Designing a helical minibinder against FlgN

This helical site on the FlgN protein of Eubacterium poses a problem of mixed chemistry. Methionine, isoleucine and tyrosine side chains lie among acids and a lysine, so a binder has to cover greasy surface without stranding the charges beside it. All structures here are models, and every change in binding is a prediction rather than a measurement.

The target sequence is: MKNRKLTSENLAEFLNFMKEVEIEYSTALSMMKKCENLECDLLHQLEIEKLSVSEKNKLATKLRDCLRDRRYYKNIVEEDAPLANIIGDVDIKKTVHRLEQVLGQIRKAESYHENRKYYPRIMKYEEYKNI

The starting binder is: SREEAIERALARLRRPAERIARQFGVEPLSDEQLEEILEALLEGGPSLAKVKKEFASRFPSKDERKAVKEIVQIAKLFATRLRRAERRR

Co-folded model of the target and the binder:
């Protein structure tokens, strides 16, 4: 049976997850836009250029791959958007920054507890030590 | 399996990686190089910025380094989704 993770570990995982969603969303959005621009370029080429049968077949394959890639990134954008939009809010970013500082404070407390020394408040040192 | 998941991620990464190389006028990265980037990102130790710097430093020209940094950025998206998919099992 697995013991509970430390509070610092859970908070660090949460903060890392928020960073990963933000990166994933922004990257997928950028890639979706690149695919949209490529789609426009391929459609324009098909409309304007005089192409051989072989060239038309190659263009169709490129367009198919572009549309499949665009759909893949669009799905990621749609799945991540609700959370990514909240994470991008200025007030939430300030809260995340404060949580990063809190994570450091928790880690310091955990380290202190691991290394702390106790000095008797009432008992004589000899009595305390012999318990 | 993990090997099959990595192979699917490589297939998806290859097209944008080739397009980026073409945009910068540089040679496409090999499948071995792309897989190495994915594996480094899946291990999870170094930050994205550090992985970008590490892999970019292997190339002498400015355009190659820019292309590699963009490829690492895209690879991070696939690595993150692959890691999440493995956790759902």
């Amino acid at each position: 049976m697995k013991n509970r993770k430390l509070t610092s570990e859970n908070l660090a995982e949460f903060l890392n997850f928020m960073k990963e969603v933000e990166i994933e969303y922004s990257t997928a959005l950028s890639m979706m836009k690149k695919c949209e621009n490529l789609e426009c370029d391929l459609l324009h080429q098909l409309e304007i250029e005089k192409l051989s049968v072989s060239e038309k077949n190659k263009l169709a394959t490129k367009l198919r791959d572009c549309l499949r890639d665009r759909r893949y990134y669009k799905n990621i954008v749609e799945e991540d958007a609700p959370l990514a939009n909240i994470i991008g809010d200025v007030d939430i970013k300030k809260t995340v920054h404060r949580l990063e500082q809190v994570l450091g404070q928790i880690r310091k407390a955990e380290s202190y507890h691991e290394n702390r020394k106790y000095y008797p408040r009432i008992m004589k040192y000899e009595e305390y030590k012999n318990i | 399996s993990r090997e099959e998941a990595i192979e699917r991620a490589l297939a998806r990464l290859r097209r944008p990686a080739e397009r980026i190389a073409r945009q910068f006028g540089v040679e496409p990265l090999s499948d071995e190089q792309l897989e190495e980037i994915l594996e480094a990102l899946l291990e999870g130790g170094p930050s994205l910025a550090k992985v970008k710097k590490e892999f970019a430093s292997r190339f002498p020209s400015k355009d190659e380094r820019k292309a590699v940094k963009e490829i690492v950025q895209i690879a991070k998206l696939f690595a993150t989704r692959l890691r999440r998919a493995e956790r759902r099992r």

The binder faces the site mainly with helices 1 and 4. Each trial is compared with the current lead, initially this starting design. Mutations are always in the binder.

Trial 1 makes L77I and F78A in helix 4, and computed binding stays about level. I77 keeps leucine's contacts with target E24, T27 and A28 but loses I76. F78 lies against target Y72 and Y73, whereas alanine only grazes Y72. Binder P16 now meets Y73, which may partly compensate.

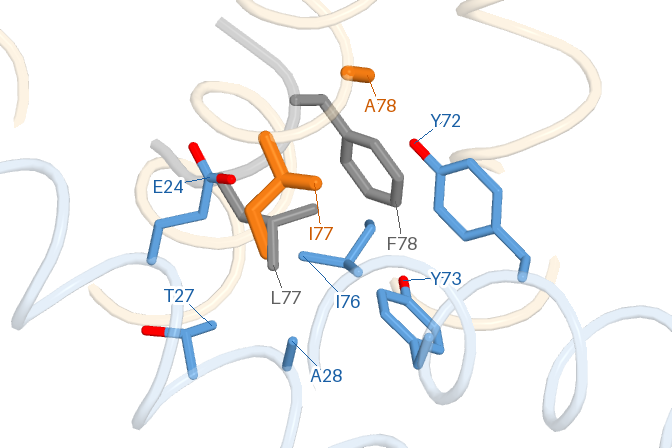
L77I and F78A by target E24, T27, A28, Y72, Y73 and I76, with old side chains gray, new ones orange and target residues blue. Dashes in these pictures mark polar contacts in a single prediction; the text follows the consensus of the predictions, so the two can differ.

Trial 2 pairs F24Y in helix 1 with L77I, and the modelled interface is essentially unchanged. Neither ring at binder position 24 makes lasting contact. I77 trades target E24 for Y72, while binder E70 loses its salt bridge to target K34.

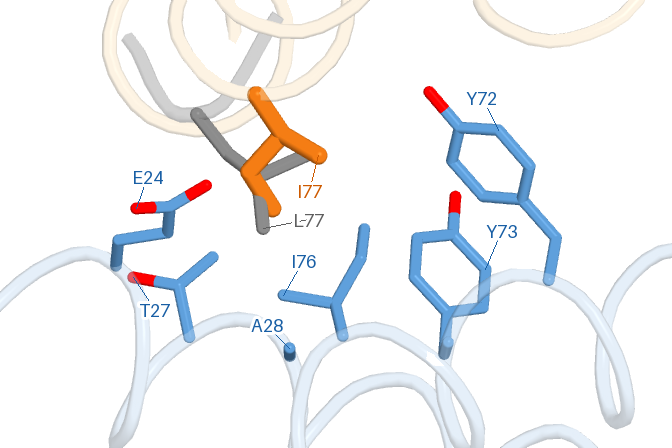
L77I beside target E24, T27, A28, Y72, Y73 and I76.

With L48I in helix 3 and Q73L in helix 4, trial 3 underperforms in silico. I48 still rests on target I23, but leucine cannot reproduce glutamine's hydrogen bond to target T27 and hardly reaches it. That loss may contribute, as may several contacts lost elsewhere.

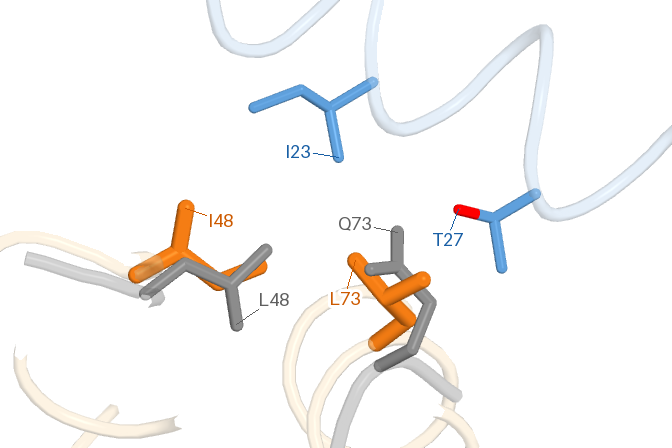
Q73L and L48I near target I23 and T27.

Trial 4 brings Q73G and I74V to helix 4, leaving computed binding much the same. Valine preserves the contact with target M31. Glycine gives up the hydrogen bond to target T27, so that bond appears dispensable, at least when binder Q23 gains one to target K34.

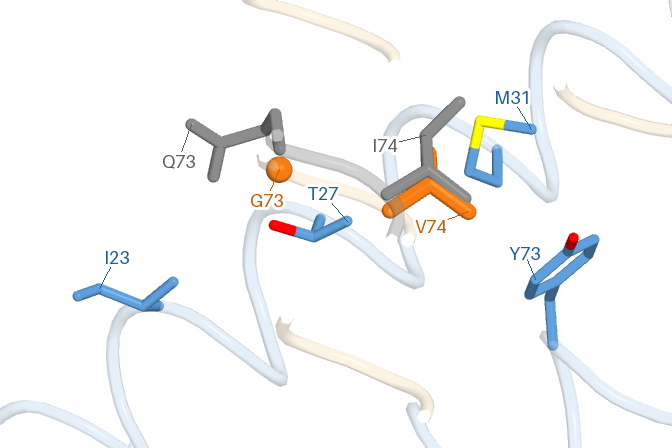
I74V and Q73G with target I23, T27, M31 and Y73.

Trial 5 combines L48M with E70R in helix 4, and the modelled interface deteriorates. Methionine keeps target I23 and adds E20, including a backbone hydrogen bond. Arginine, however, replaces a salt bridge to target K34 with a nearby like charge, a plausible penalty. The binder shifts, and its R15 loses target D65 and D69.

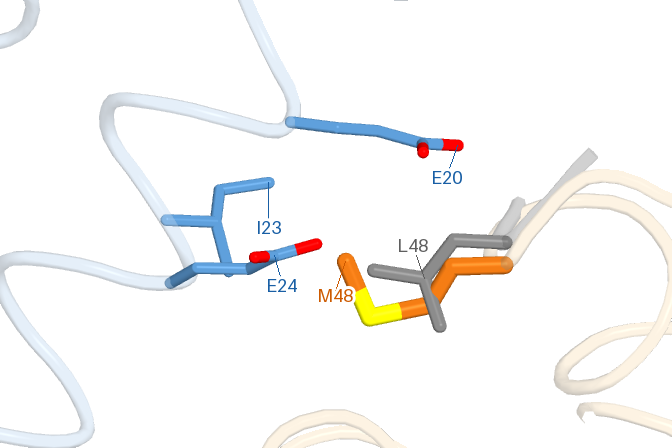
L48M near target E20, I23 and E24, with the old binder laid onto the new pose.

In trial 6, Q73F and F78L send computed binding sharply down. These swap the polar partner of target T27 for a bulky ring and remove the ring beside target Y72 and Y73. The model finds no reliable placement for the binder, so contacts cannot tell us which matters.

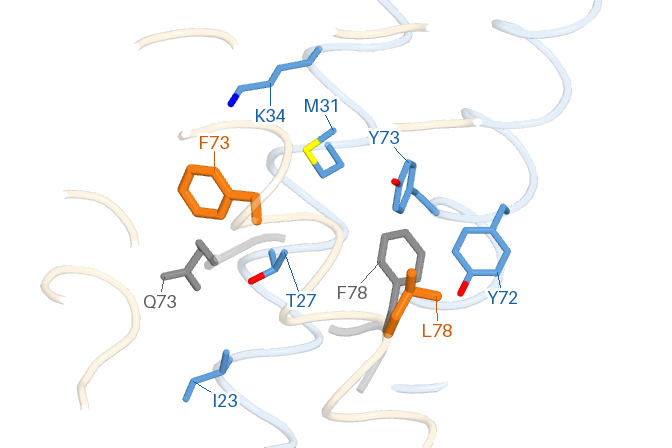
Q73F and F78L with target I23, T27, M31, K34, Y72 and Y73.

Trial 7 joins I74V and L77I, and the modelled interface improves. V74 holds target M31, while I77 keeps target E24, T27 and A28 and exchanges I76 for Y73. Binder Q73 settles against target T27, and binder Q23 hydrogen-bonds to target K34. Compact, branched side chains may seat the helix better, although each mutation made little difference with other partners. Both carry forward in the current lead.

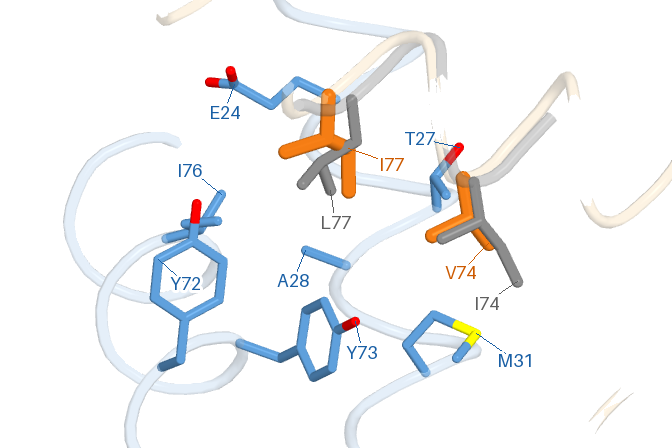
L77I and I74V against target E24, T27, A28, M31, Y72, Y73 and I76.

Trial 8 tests F78I and R81L in helix 4, and it underperforms badly in silico. In the current lead, F78 touches target Y72, and R81 lies along target I76 while bridging to E24 and E79. Removing both ring and charge leaves no trustworthy arrangement, and the blame cannot be divided.

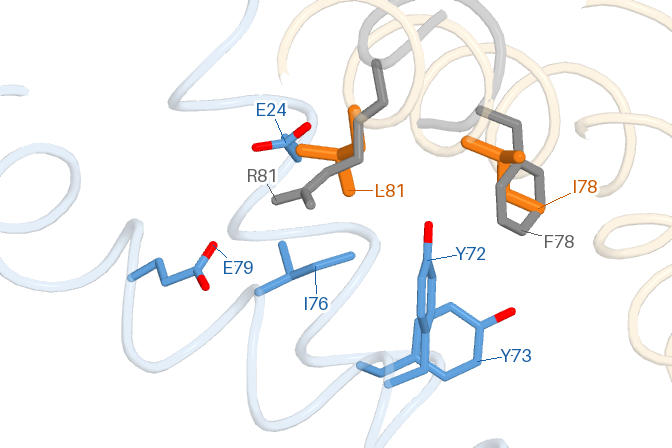
R81L and F78I, laid onto the earlier design's pose, with target E24, Y72, Y73, I76 and E79.

For trial 9, R12I in helix 1 and K76S in helix 4, computed binding goes down. Arginine's long side chain rests against target Y72, which isoleucine scarcely reaches. K76 only brushes target E20 and I23, and serine only I23. The tyrosine contact is the more visible loss, though both mutations also remove positive charge facing an acidic site.

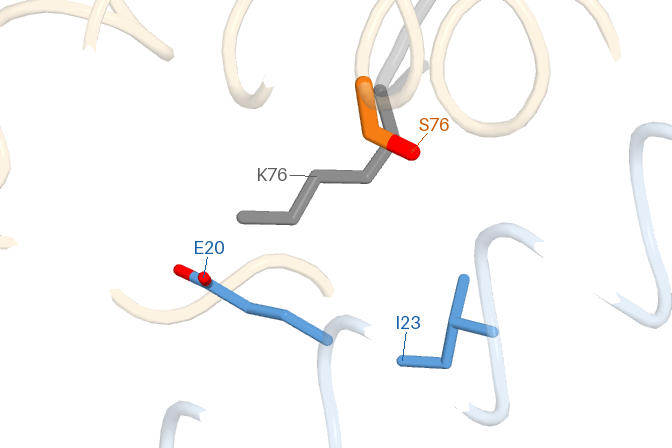
K76S near target E20 and I23.

Trial 10 places R15L and Q23P in helix 1, and the modelled interface deteriorates severely. R15 forms salt bridges with target D65 and D69, whereas leucine merely skims D69. Proline loses the hydrogen bond to target K34 and may also distort the helix. Either could be costly.

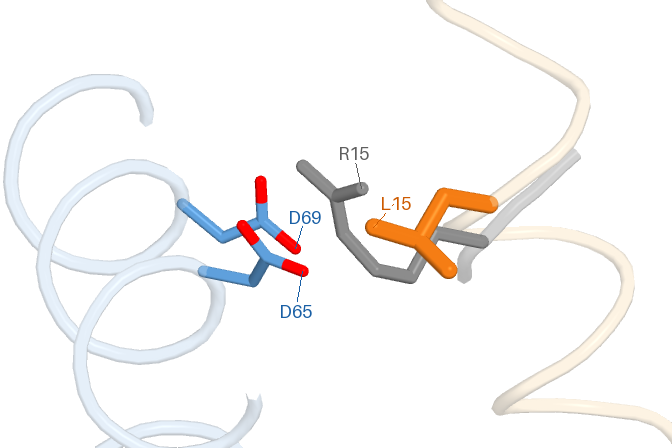
R15L facing target D65 and D69.

Trial 11 makes P16A and Q23D in helix 1, and it outperforms the current lead in silico. Alanine sits against target M31, which proline only grazed, and binder I20 joins it. Aspartate turns the hydrogen bond with target K34 into a salt bridge, while binder E70 loses its own. Binder R12 also gains a bridge to target D69. A more regular helix and better charge pairing could both help. These mutations carry forward together in the current lead.

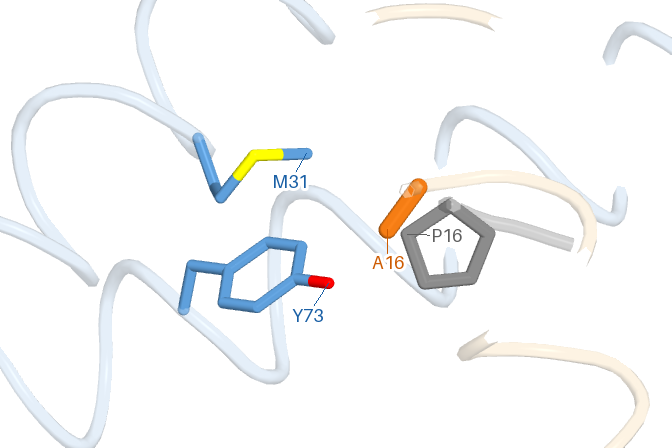
P16A beside target M31 and Y73.

Trial 12 combines L48I and R81L, and computed binding falls. I48 loses steady contact with target I23. L81 gives up arginine's contact with target I76 and salt bridge to E79, moving onto Y72 as binder I77 leaves it. Both mutations sacrifice contacts, so neither can be singled out.

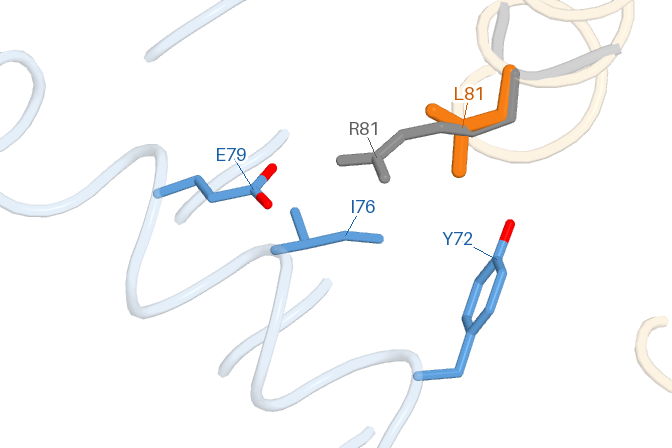
R81L with target Y72, I76 and E79.

With K52Q in helix 3 and R81Q, trial 13 performs about equally in silico. Position 52 has no persistent contact either way. Q81 loses the bridge to target E79 and only lightly touches Y72 and I76, while binder K76 gains a bridge to target E20. R81 therefore seems replaceable, perhaps because another charge pair compensates.

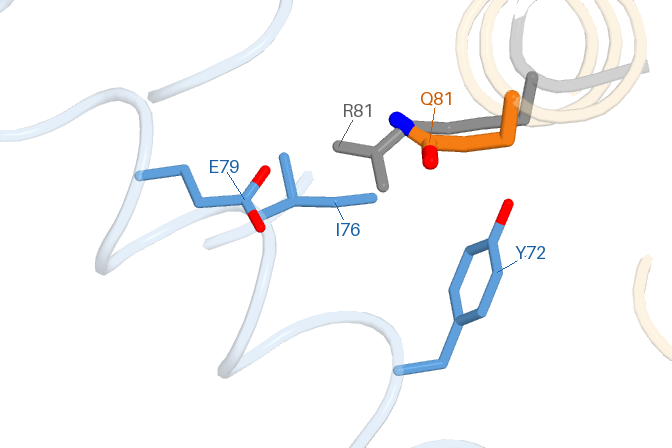
R81Q with target Y72, I76 and E79.

Trial 14 introduces R19W in helix 1 and I77W, and the modelled interface deteriorates. W19 exchanges a salt bridge with target D69 for contacts with M31, K34 and L38. W77 extends isoleucine's footprint to target Y73 and I76. But the binder moves, and its R12 leaves target D69 and Y72 for D65, suggesting that the bulk disturbs the existing fit.

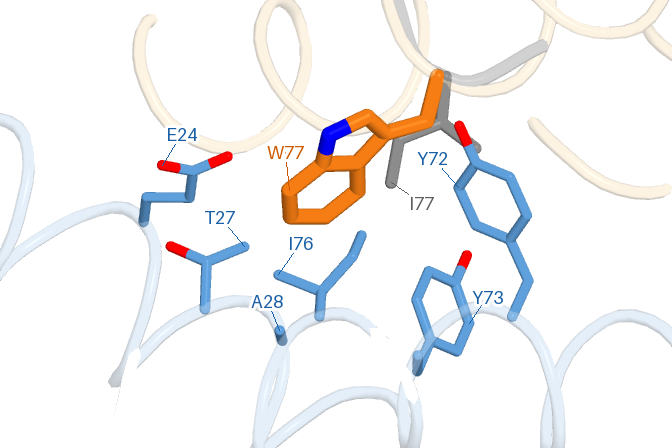
I77W with target E24, T27, A28, Y72, Y73 and I76, the old binder laid onto the new pose.

In trial 15, R12M and R81S bring computed binding far down. Salt bridges to target D69 and E79 disappear and the binder repositions. M12 occupies the patch around target A28 that binder I77 covers in the current lead, and S81 hydrogen-bonds to target S26 and T27. The arginines may jointly help set the binder's orientation.

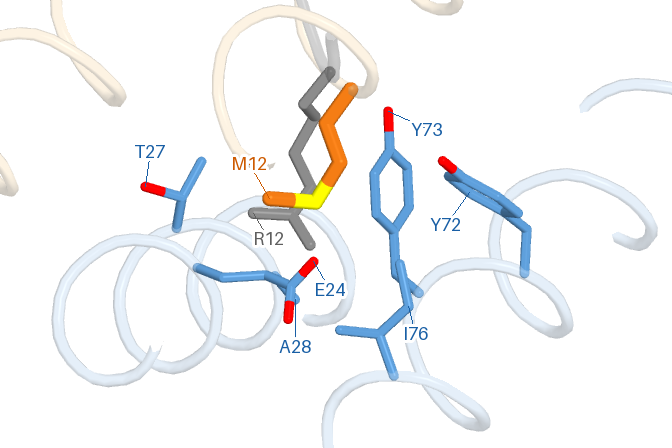
R12M with target E24, T27, A28, Y72, Y73 and I76, the old binder laid onto the new pose.

Trial 16 pairs A16Y with L48E and underperforms in silico. Tyrosine keeps target M31 and hydrogen-bonds to K34, but binder I20 loses M31, and binder D23 and R19 lose their bridges to target K34 and D69. The ring may crowd its neighbours. Glutamate also nearly loses target I23, a poor partner for a charge.

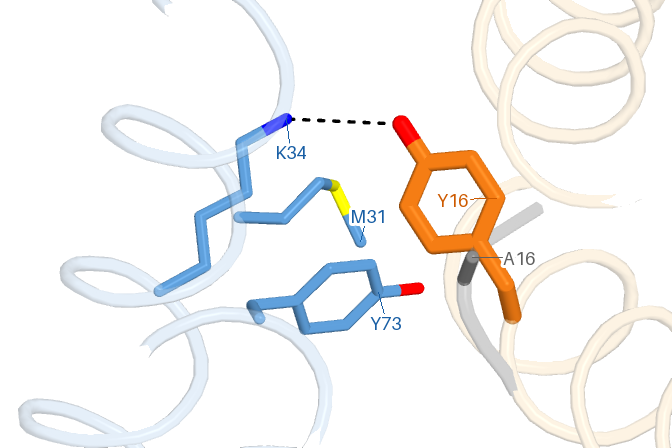
A16Y beside target M31, K34 and Y73.

The best design overall comes from trial 11 and carries P16A, Q23D, I74V and L77I. Its interface is confidently modelled, and its predicted binding is far better than that of the start.

Its sequence is: SREEAIERALARLRRAAERIARDFGVEPLSDEQLEEILEALLEGGPSLAKVKKEFASRFPSKDERKAVKEIVQVAKIFATRLRRAERRR

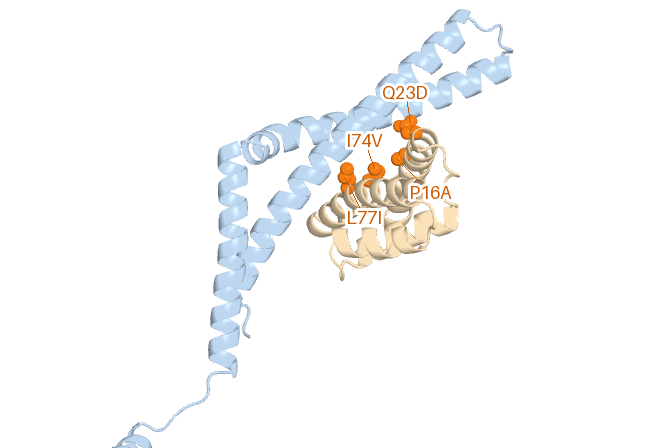
The whole final complex, with the target pale blue, the binder pale orange and side chains that differ from the start as orange spheres.

For this target, the predictions favor a compact nonpolar core: binder A16, I20 and V74 around target M31, I77 over target T27 and A28, and L48 against target I23. Binder F78 covers target Y72 and Y73, and Q73 hydrogen-bonds to target T27, though small replacements for each are tolerated in some combinations. Around that core, they favor long cationic side chains at binder positions 12, 15 and 19 for target D65 and D69, and an acid at 23 for target K34. Position 81 accepts arginine or glutamine.

Since every mutation comes paired, the warnings are inferences. The predictions argue against large rings at binder positions 16, 19, 73 and 77, leucine or isoleucine at 78, proline within helix 1, positive charge beside target K34, and trading the arginines of helix 1 for hydrophobic residues.